The target is ribosome-binding factor A from Chloroflexus aurantiacus.

Target sequence: MAKHRLQQVADTMQRVLGDVIQKELKDPRVGFATVTGVEVSADLQHAKVRISVMGSPEEREAAMAALQRARGFLRKRVAEEMSYMRFVPELHLIQDTSLDYTMHMDEVFRAIQHERLVNPPKLDDEQ

Starting binder: SKELEELRRKKEFFKRHLERRQKWLRDVRERRRRGEDDEDDREIERILIRQIRNIKEWLKAIDEAMKIEEEKERRRQ

Predicted structure:
């Protein structure tokens, strides 16, 4: 199987899954999940879907559980959006714990705190 | 600048999520007003209210960080 074709399938699946997760799931426990990568097996039977989720450890666990419950729905939606394919891979949802791609606010808060230390604001109500 | 572009991207991401949660909350509250809600709708409403509050706080922080970066750019000129 040509790696070029597998990567195009994976890229399309990542876009479709991202849209469906953000717009179509009815459980808010999914939170602000982001599909960070998709790897499709050469025989097109399996897709590993990496997902970054936000929140406390408990919230992240609940988000992944909700996504696992929705796996069949996600696969169905991929099949509908990619109807030109004869077979849609089985989805294997894996939590992505990589810091490189998380949508998190720690960096923003640290930047604000650092600026206040270097250039302290005057003591008034404006910031 | 690279920092400002990253902050604008974060802002757009959370604005989209805020809009979706606000619409979702309105839909849940409408069902509850009509007496068509179930036990899950009460919990869903609580979660959405918390998520909306968090996003609003995060958007305020992003705006502050953007102002800081804009001021840094003016100082370099």
């Amino acid at each position: 199987m040509a790696k070029h074709r597998l990567q195009q399938v994976a890229d399309t699946m990542q876009r479709v899954l991202g849209d469906v997760i953000q717009k179509e799931l009815k459980d808010p426990r999914v939170g602000f999940a982001t599909v960070t990568g998709v790897e499709v097996s050469a025989d097109l039977q399996h897709a590993k879907v990496r997902i970054s989720v936000m929140g406390s450890p408990e919230e992240r666990e609940a988000a992944m559980a909700a996504l696992q419950r929705a796996r069949g729905f996600l696969r169905k939606r991929v099949a509908e959006e990619m109807s030109y394919m004869r077979f849609v891979p089985e989805l294997h949802l894996i939590q992505d714990t990589s810091l490189d791609y998380t949508m998190h606010m720690d960096e923003v808060f640290r930047a604000i705190q650092h600026e206040r230390l270097v250039n302290p604001p005057k003591l008034d109500d404006e910031q | 600048s690279k920092e400002l572009e990253e902050l604008r991207r974060k802002k757009e991401f959370f604005k989209r999520h805020l809009e979706r949660r606000q619409k979702w909350l309105r839909d849940v509250r409408e069902r509850r007003r009509r007496g068509e809600d179930d036990e899950d709708d009460r919990e869903i409403e609580r979660i959405l209210i918390r998520q909306i509050r968090n996003i609003k706080e995060w958007l305020k922080a992003i705006d502050e960080a953007m102002k800081i970066e804009e001021e840094k750019e003016r100082r370099r000129q």

Every structure here is computed, and every effect on binding is predicted from those structures rather than measured.

## Mutant 1

We begin with L48Y/I55A/W58F, on the binder's second helix. Leu48 rests on target Pro28, Ile55 on target Phe32, and Trp58 on target Phe32, Met54, Met105 and Phe109. When introduced into this binder, the changes are predicted to impair binding severely. No reliable pose emerges. Shrinking both neighbors of Phe32 at once may be too much, but we cannot separate the changes. The starting design remains our reference.

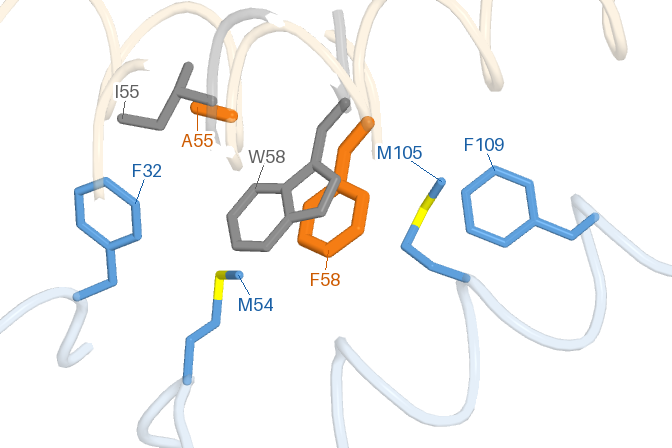
Binder changes W58F and I55A beside target Phe32, Met54, Met105 and Phe109, with old side chains gray, new ones orange and target residues blue. Each close-up shows one of several predicted models, with close polar atoms joined by dashes; the description keeps to bonds found in a majority of the models.

## Mutant 2

In E5R/Q51N/K60Y, only binder Gln51 has steady contacts to begin with: it hydrogen-bonds to the target's Pro28 backbone and lies against its Phe32. With this mutant, binding is expected to fall far below the reference. The binder cannot be placed with confidence. Asparagine is a carbon shorter than glutamine, so perhaps it cannot reach that backbone.

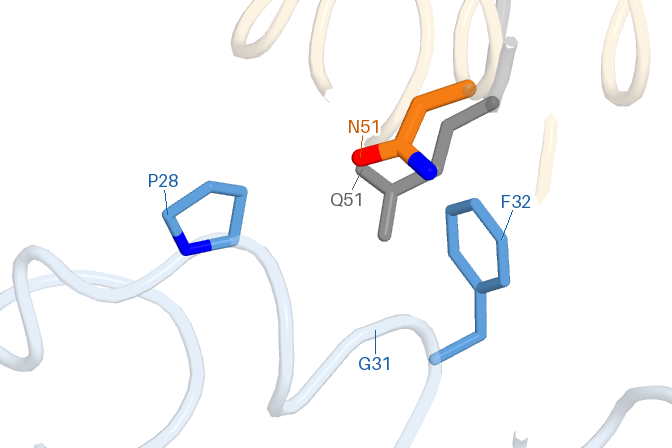
Q51N near target Pro28, Gly31 and Phe32.

## Mutant 3

Next comes F14M/L48W/E64W. Phe14, on the binder's first helix, meets target Met54, Leu48 meets target Pro28, and Glu64 lies against target Ile112 while pairing with target Arg116. This yields a binder predicted to grip much less firmly. The pose is uncertain, though tryptophan cannot form Glu64's salt bridge, which is one plausible cost.

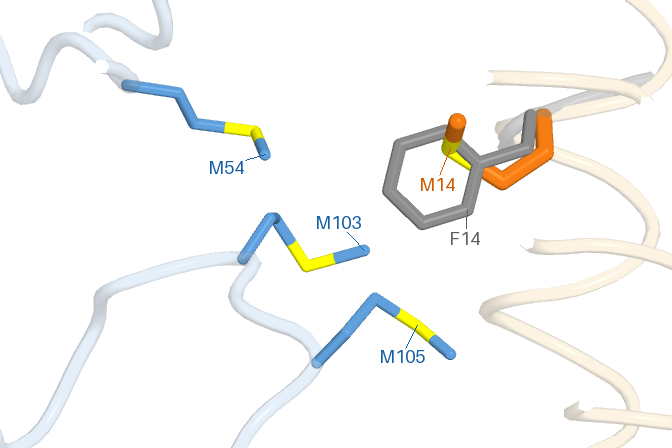
F14M, overlaid on the reference pose, with target Met54, Met103 and Met105.

## Mutant 4

Now take K2E/K10S/I44Y. Binder Lys2 has no steady partner, Lys10 touches target Val108, and Ile44 touches target Pro28. These changes improve predicted binding, and the mutant becomes the reference.

Ser10 nestles against target Tyr101 and His104, hydrogen-bonding to the histidine, while Tyr44 covers target Asp27 and Pro28. Glu2 stays free. Elsewhere, binder Glu6 gains packing on target His104, and binder Phe14 on target Met105. The small serine may let the helices approach more closely, although the tyrosine could contribute as much.

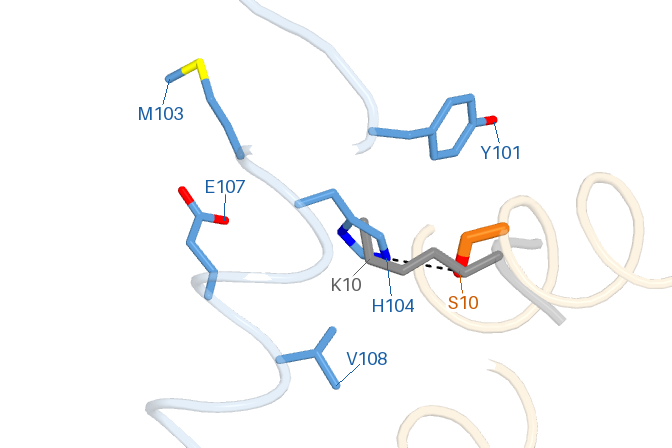
K10S among target Tyr101, His104, Glu107 and Val108.

## Mutant 5

Consider E6A/R16Q/A61E. Binder Glu6 hydrogen-bonds to target His104, close to the like-charged target Glu107. Arg16 grazes target Gln22, and Ala61 sits on target Phe109. Binding is expected to decrease, so we keep the reference.

Ala6 and Gln16 hold nothing steadily, Glu61 only brushes Phe109, and binder Ser10, Phe13 and Phe14 all lose target Tyr101. The missing hydrogen bond and a charge beside an aromatic ring are both possible causes.

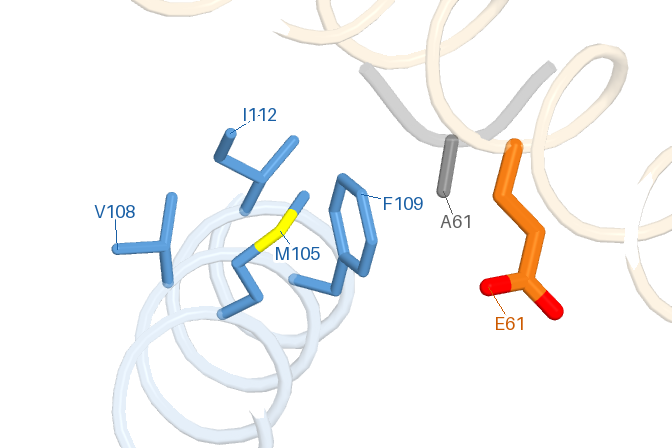
A61E facing target Met105, Val108, Phe109 and Ile112.

## Mutant 6

With F14M/Y44N/I55M, we alter Phe14, which touches target Met54, Tyr101 and Met105; Tyr44, on target Asp27 and Pro28; and Ile55, on target Phe32. The modelled grip is far weaker than the reference's. There is no dependable pose to inspect, but giving up both rings probably removes useful packing surface.

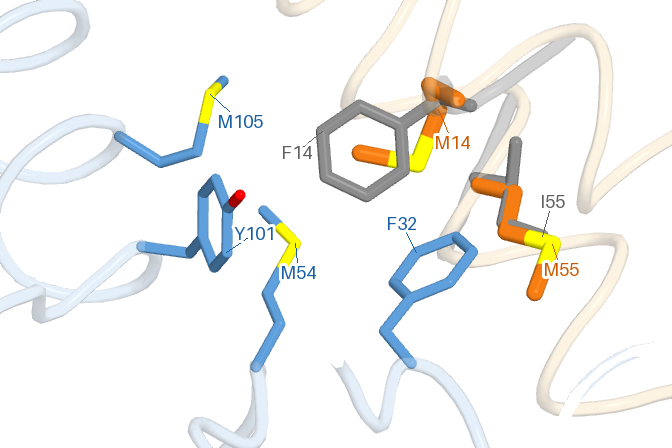
F14M and I55M with target Phe32, Met54, Tyr101 and Met105.

## Mutant 7

Here is F13I/W24Y/E57F. Binder Phe13 contacts target Phe32 and Tyr101, Trp24 lies along the target from Leu25 to Pro28, and Glu57 skims target Phe109. Together, the changes are predicted to impair binding greatly. The complex is too uncertain to read, though smaller side chains at 13 and 24 may cover the target less well.

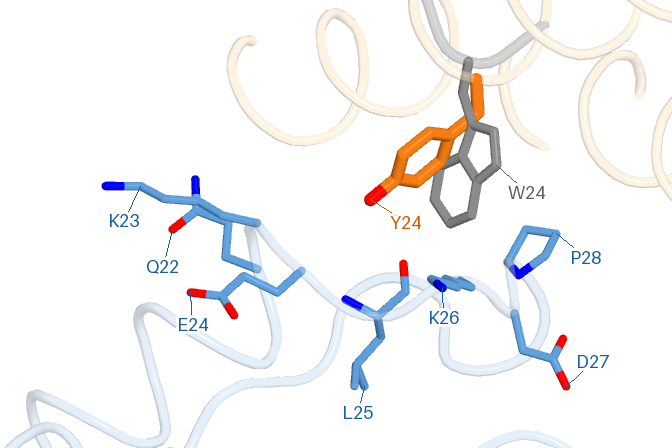
W24Y, overlaid on the reference pose, along target Gln22 through Pro28.

## Mutant 8

In R16D/E57L/W58F, binder Arg16 and Glu57 start with only glancing contacts, to target Gln22 and Phe109 respectively, while Trp58 spans target Phe32, Met54, Met105 and Phe109. Binding is expected to drop relative to the reference.

Asp16 still grazes Gln22, Leu57 has no steady partner, and Phe58 lets go of Phe32. Binder Ser10 also loses packing on target Tyr101 and His104, and binder Arg20 its bond to the target's Lys23 backbone. The loosening seems distributed, with no single culprit.

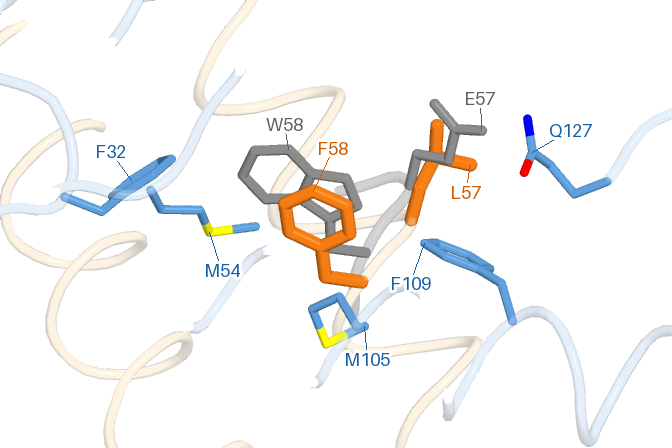
W58F and E57L with target Phe32, Met54, Met105 and Phe109.

## Mutant 9

We turn to H17Y/W24R/L48Y. Binder His17 leans on target Phe32, Trp24 on target Leu25 through Pro28, and Leu48 on target Pro28. The resulting binder is predicted to hold much less firmly. No convincing pose appears. One possibility is that Arg24 replaces a broad ring with a positive charge near the target's Lys23 and Lys26.

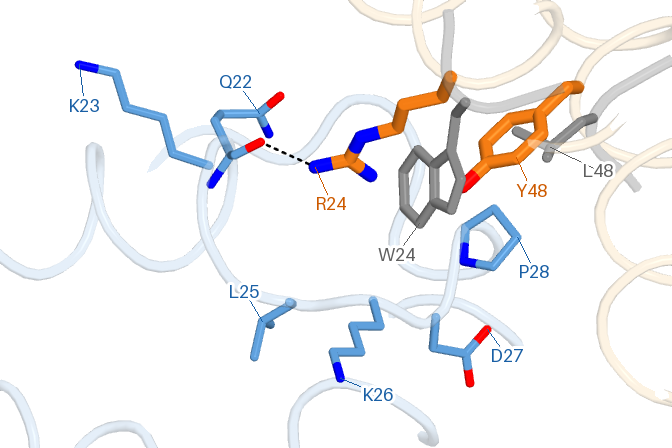
W24R and L48Y beside target Lys23, Lys26, Asp27 and Pro28.

## Mutant 10

Now R20F/I47L/L48Y. Binder Arg20 hydrogen-bonds to the target backbone at Gln22, Lys23 and Leu25. Ile47 touches target Pro28 and Arg29, and Leu48 touches Pro28. When introduced, these changes improve predicted binding, and we carry them forward.

Phe20 lies against Gln22 and Lys23, Leu47 keeps Pro28, and Tyr48 adds a hydrogen bond to the target's Lys26 backbone. Binder Trp24 trades target Asp27 and Pro28 for Lys23. The new bond and the removal of a positive charge beside Lys23 may both help. Notice that L48Y also appears in mutants 1 and 9, so its company matters.

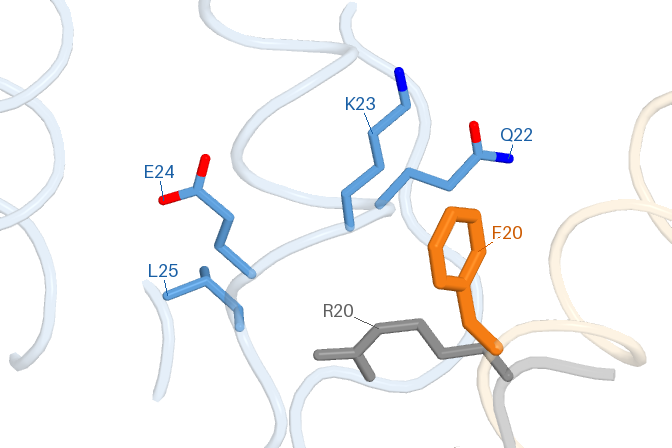
R20F against target Gln22, Lys23, Glu24 and Leu25.

## Mutant 11

In H17R/R50K/R53A, binder His17 rests on target Phe32, while Arg50 and Arg53 have no steady partners. Binding is expected to stay about level, and the reference stands. Arg17 keeps Phe32 and hydrogen-bonds to target Gln22, while Lys50 and Ala53 remain free. An added bond, it seems, need not bring a net gain.

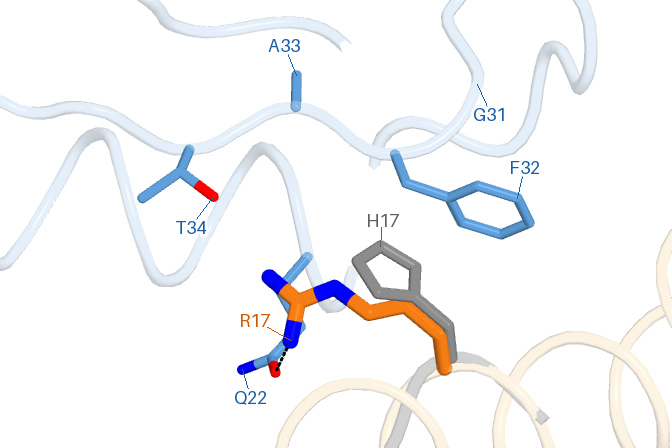
H17R near target Gln22, Gly31, Phe32 and Ala33.

## Mutant 12

Next is F20W/E57Y/A61V. Binder Phe20 covers target Gln22 and Lys23, Glu57 brushes target Phe109, and Ala61 sits against it. This yields a much weaker predicted grip.

Trp20 keeps its partners, Tyr57 still only skims Phe109, and Val61 adds target Met105. Yet binder Ser10 loses packing on target His104, and binder Arg16 loses target Gln22. The extra bulk may push the binder out of place, though the contacts hardly explain so large a drop.

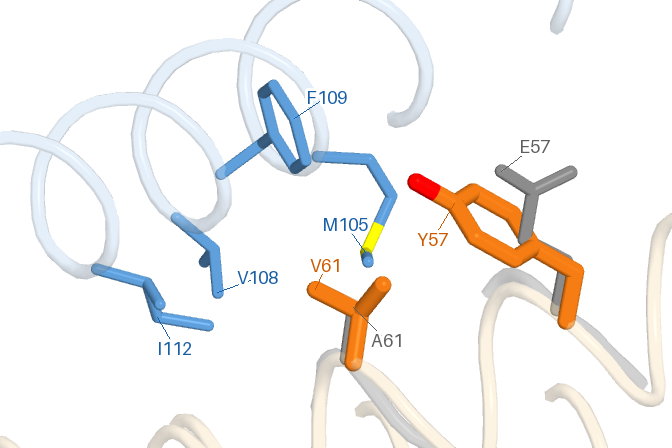
A61V and E57Y facing target Met105, Val108, Phe109 and Ile112.

## Mutant 13

Take F13R/F20R/W58F. Binder Phe13 touches target Phe32 and Tyr101, Phe20 touches target Gln22 and Lys23, and Trp58 spans target Phe32, Met54, Met105 and Phe109. The changes are predicted to impair binding sharply.

Arg13 hydrogen-bonds to Tyr101 but gives up the ring's packing. Arg20 bonds to the Gln22 backbone but brings its charge close to Lys23, and Phe58 retains only the methionines. Lost hydrophobic contact and charge repulsion probably outweigh the new bonds.

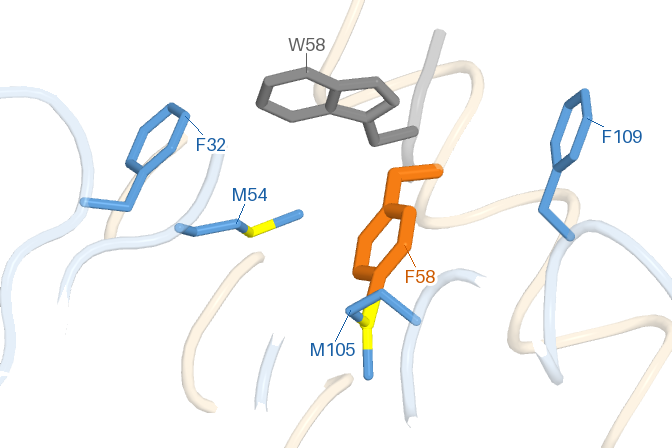
W58F with target Phe32, Met54, Met105 and Phe109.

## Mutant 14

With S10N/Y48G/Q51D, we change hydrogen-bonding residues of the binder: Ser10 bonds to target His104, Tyr48 to the target's Lys26 backbone, and Gln51 to its Pro28 backbone. Binding is expected to fall far below the reference. The binder finds no clear placement. Glycine removes the ring and tends to destabilize helices, and aspartate cannot donate a hydrogen bond as glutamine does, so several explanations are open.

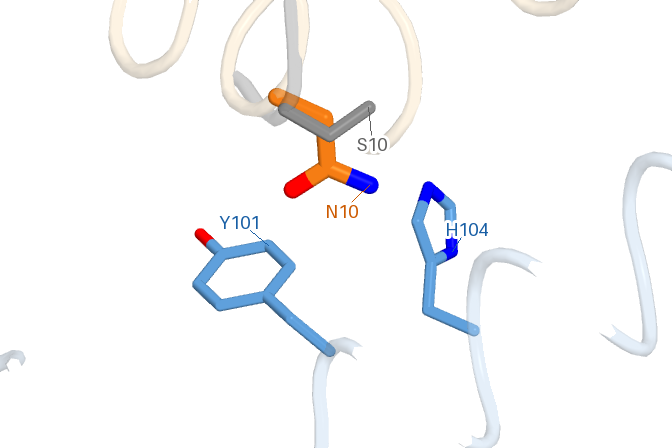
S10N, overlaid on the reference pose, beside target Tyr101 and His104.

## Mutant 15

Consider R21Q/A65S/I68Q. Binder Arg21 bonds to the target's Gly31 backbone and lies on its Phe32. Ala65 grazes target Val108 and Ile112, and Ile68 meets target Ile112 and Glu115. The mutant is predicted to grip far less firmly. We have no trustworthy pose, but polar replacements at 65 and 68 may suit this largely hydrophobic stretch poorly.

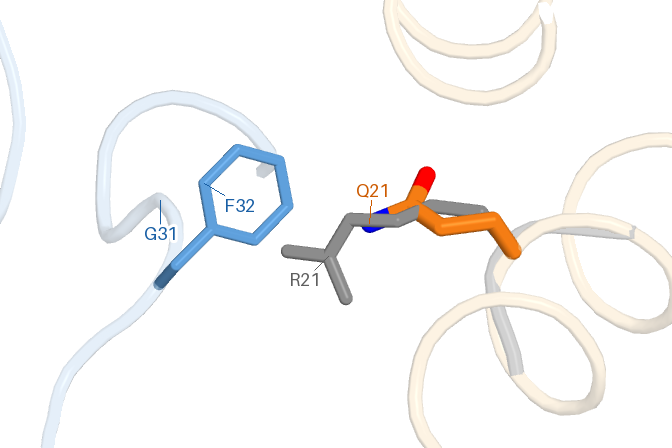
R21Q, overlaid on the reference pose, near target Gly31 and Phe32.

## Mutant 16

In L7I/F13H/W24F, binder Leu7 starts by brushing target His104 and Val108. Phe13 contacts target Phe32 and Tyr101, and Trp24 contacts target Lys23 and Lys26. These changes severely impair predicted binding.

Ile7 grazes only His104, His13 merely skims target Gln22, Thr34 and Tyr101, and Phe24 keeps just Lys26. Binder Ser10 also loses His104, and binder Trp58 loses target Met105. As in mutant 7, reducing the rings at 13 and 24 probably costs packing.

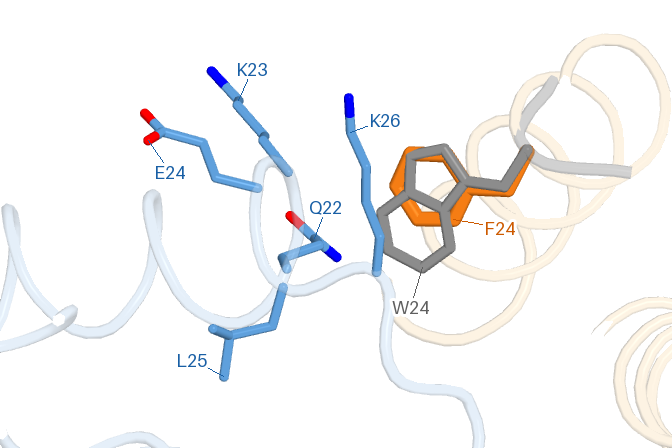
W24F along target Gln22 through Lys26.

## Mutant 17

Now F14Y/R16Y/L47S. Binder Phe14 touches target Met54, Tyr101 and Met105, Arg16 hydrogen-bonds to target Gln22, and Leu47 rests on target Pro28. Binding is expected to decrease greatly.

Tyr14 retains only Met105, Tyr16 touches Gln22 without the bond, and Ser47 stays against Pro28. Binder Phe13 loses Tyr101, and binder Phe20 loses Gln22. The added hydroxyl at 14 may fit badly among the methionines, and serine offers the proline little hydrophobic surface.

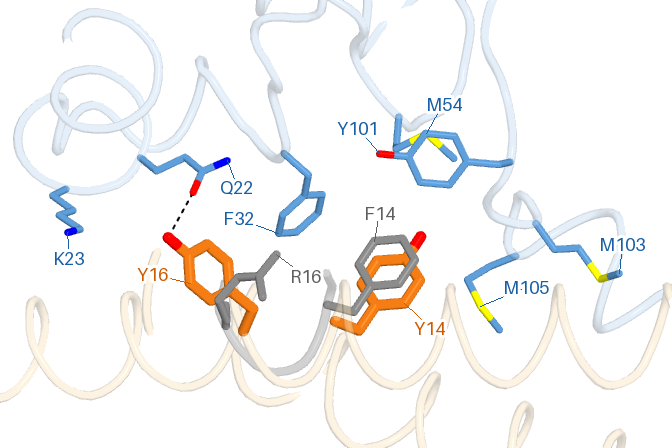
F14Y and R16Y with target Gln22, Phe32, Met54, Tyr101 and Met105.

## Mutant 18

Here is E6Q/H17R/I55A. Binder Glu6 bonds to target His104 near target Glu107, while His17 and Ile55 both lean on target Phe32. This yields a binder predicted to grip more firmly, and it becomes the reference.

Gln6 keeps the His104 bond without the like-charge pairing. Arg17 bonds to target Gln22 and the target's Ala33 backbone, though binder Arg16 loses its own bond to Gln22. Arg17, Ala55 and now binder Phe14 all touch Phe32. Since H17R brings no clear gain in mutant 11, the benefit may depend on charge relief at 6 or extra room at 55.

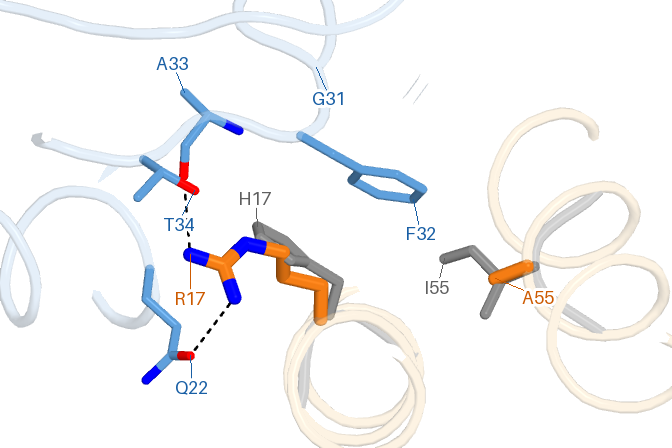
H17R and I55A around target Gln22, Gly31, Phe32 and Ala33.

## Mutant 19

Take R21F/R53A/W58F. Binder Arg21 bonds to the target's Gly31 backbone and touches its Phe32, Arg53 is free, and Trp58 spans target Phe32, Met54, Met105 and Phe109. The changes have essentially no effect on predicted binding, so the reference stays.

Phe21 lies on Gly31 and Phe32, Ala53 stays free, and Phe58 loses only Met105. Binder Arg17 gains backbone bonds to target Gln22 and Gly31, while binder Ser10 loses target His104 and binder Phe13 loses target Tyr101. Gains and losses apparently balance, so W58F can be tolerated in this setting.

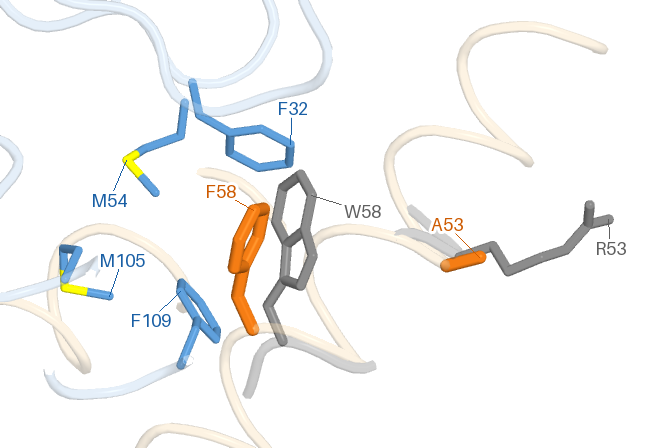
W58F and R53A with target Phe32, Met54, Met105 and Phe109.

## What the target wants

The best design is mutant 18, which carries K2E/E6Q/K10S/H17R/R20F/I44Y/I47L/L48Y/I55A. Its modelled interface is confident, and it is predicted to bind far better than the start.

Final binder: SEELEQLRRSKEFFKRRLEFRQKWLRDVRERRRRGEDDEDDREYERLYIRQIRNAKEWLKAIDEAMKIEEEKERRRQ

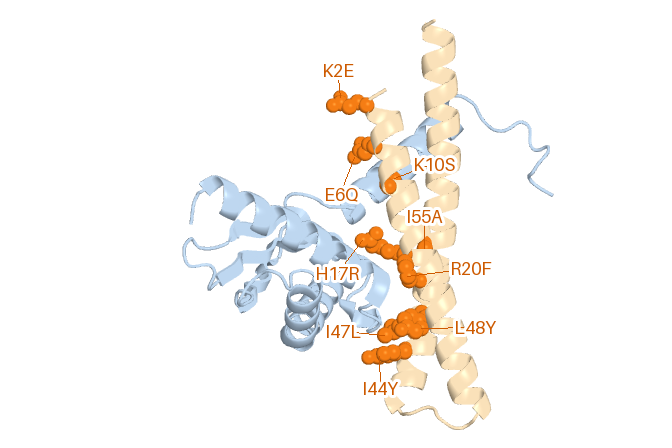
The final complex, with the target pale blue, the binder pale orange and side chains that differ from the start as orange spheres.

Because the changes come in groups, these preferences are inferences. The predictions favor aromatic cover for the target's Phe32, Met54, Tyr101, Met105 and Phe109, supplied by binder Phe13, Phe14 and Trp58, with small alanines at 55 and 61. Along the target's Gln22 to Pro28, they favor rings at binder positions 20, 24, 44 and 48, with leucine at 47.

Around that packing, they favor side chains that reach the target's backbone: binder Arg17, Tyr48, Gln51 and Arg21, although phenylalanine can serve at 21. Neutral Gln6 and small Ser10 suit target His104. Binder Glu64 supplies a salt bridge to target Arg116, and binder Ile68 covers target Ile112.

The predictions disfavor every mutant that replaces binder Phe13, Phe14, Trp24 or Gln51, or enlarges Ala61. They also suggest avoiding positive charge beside target Lys23 and negative charge beside target Glu107.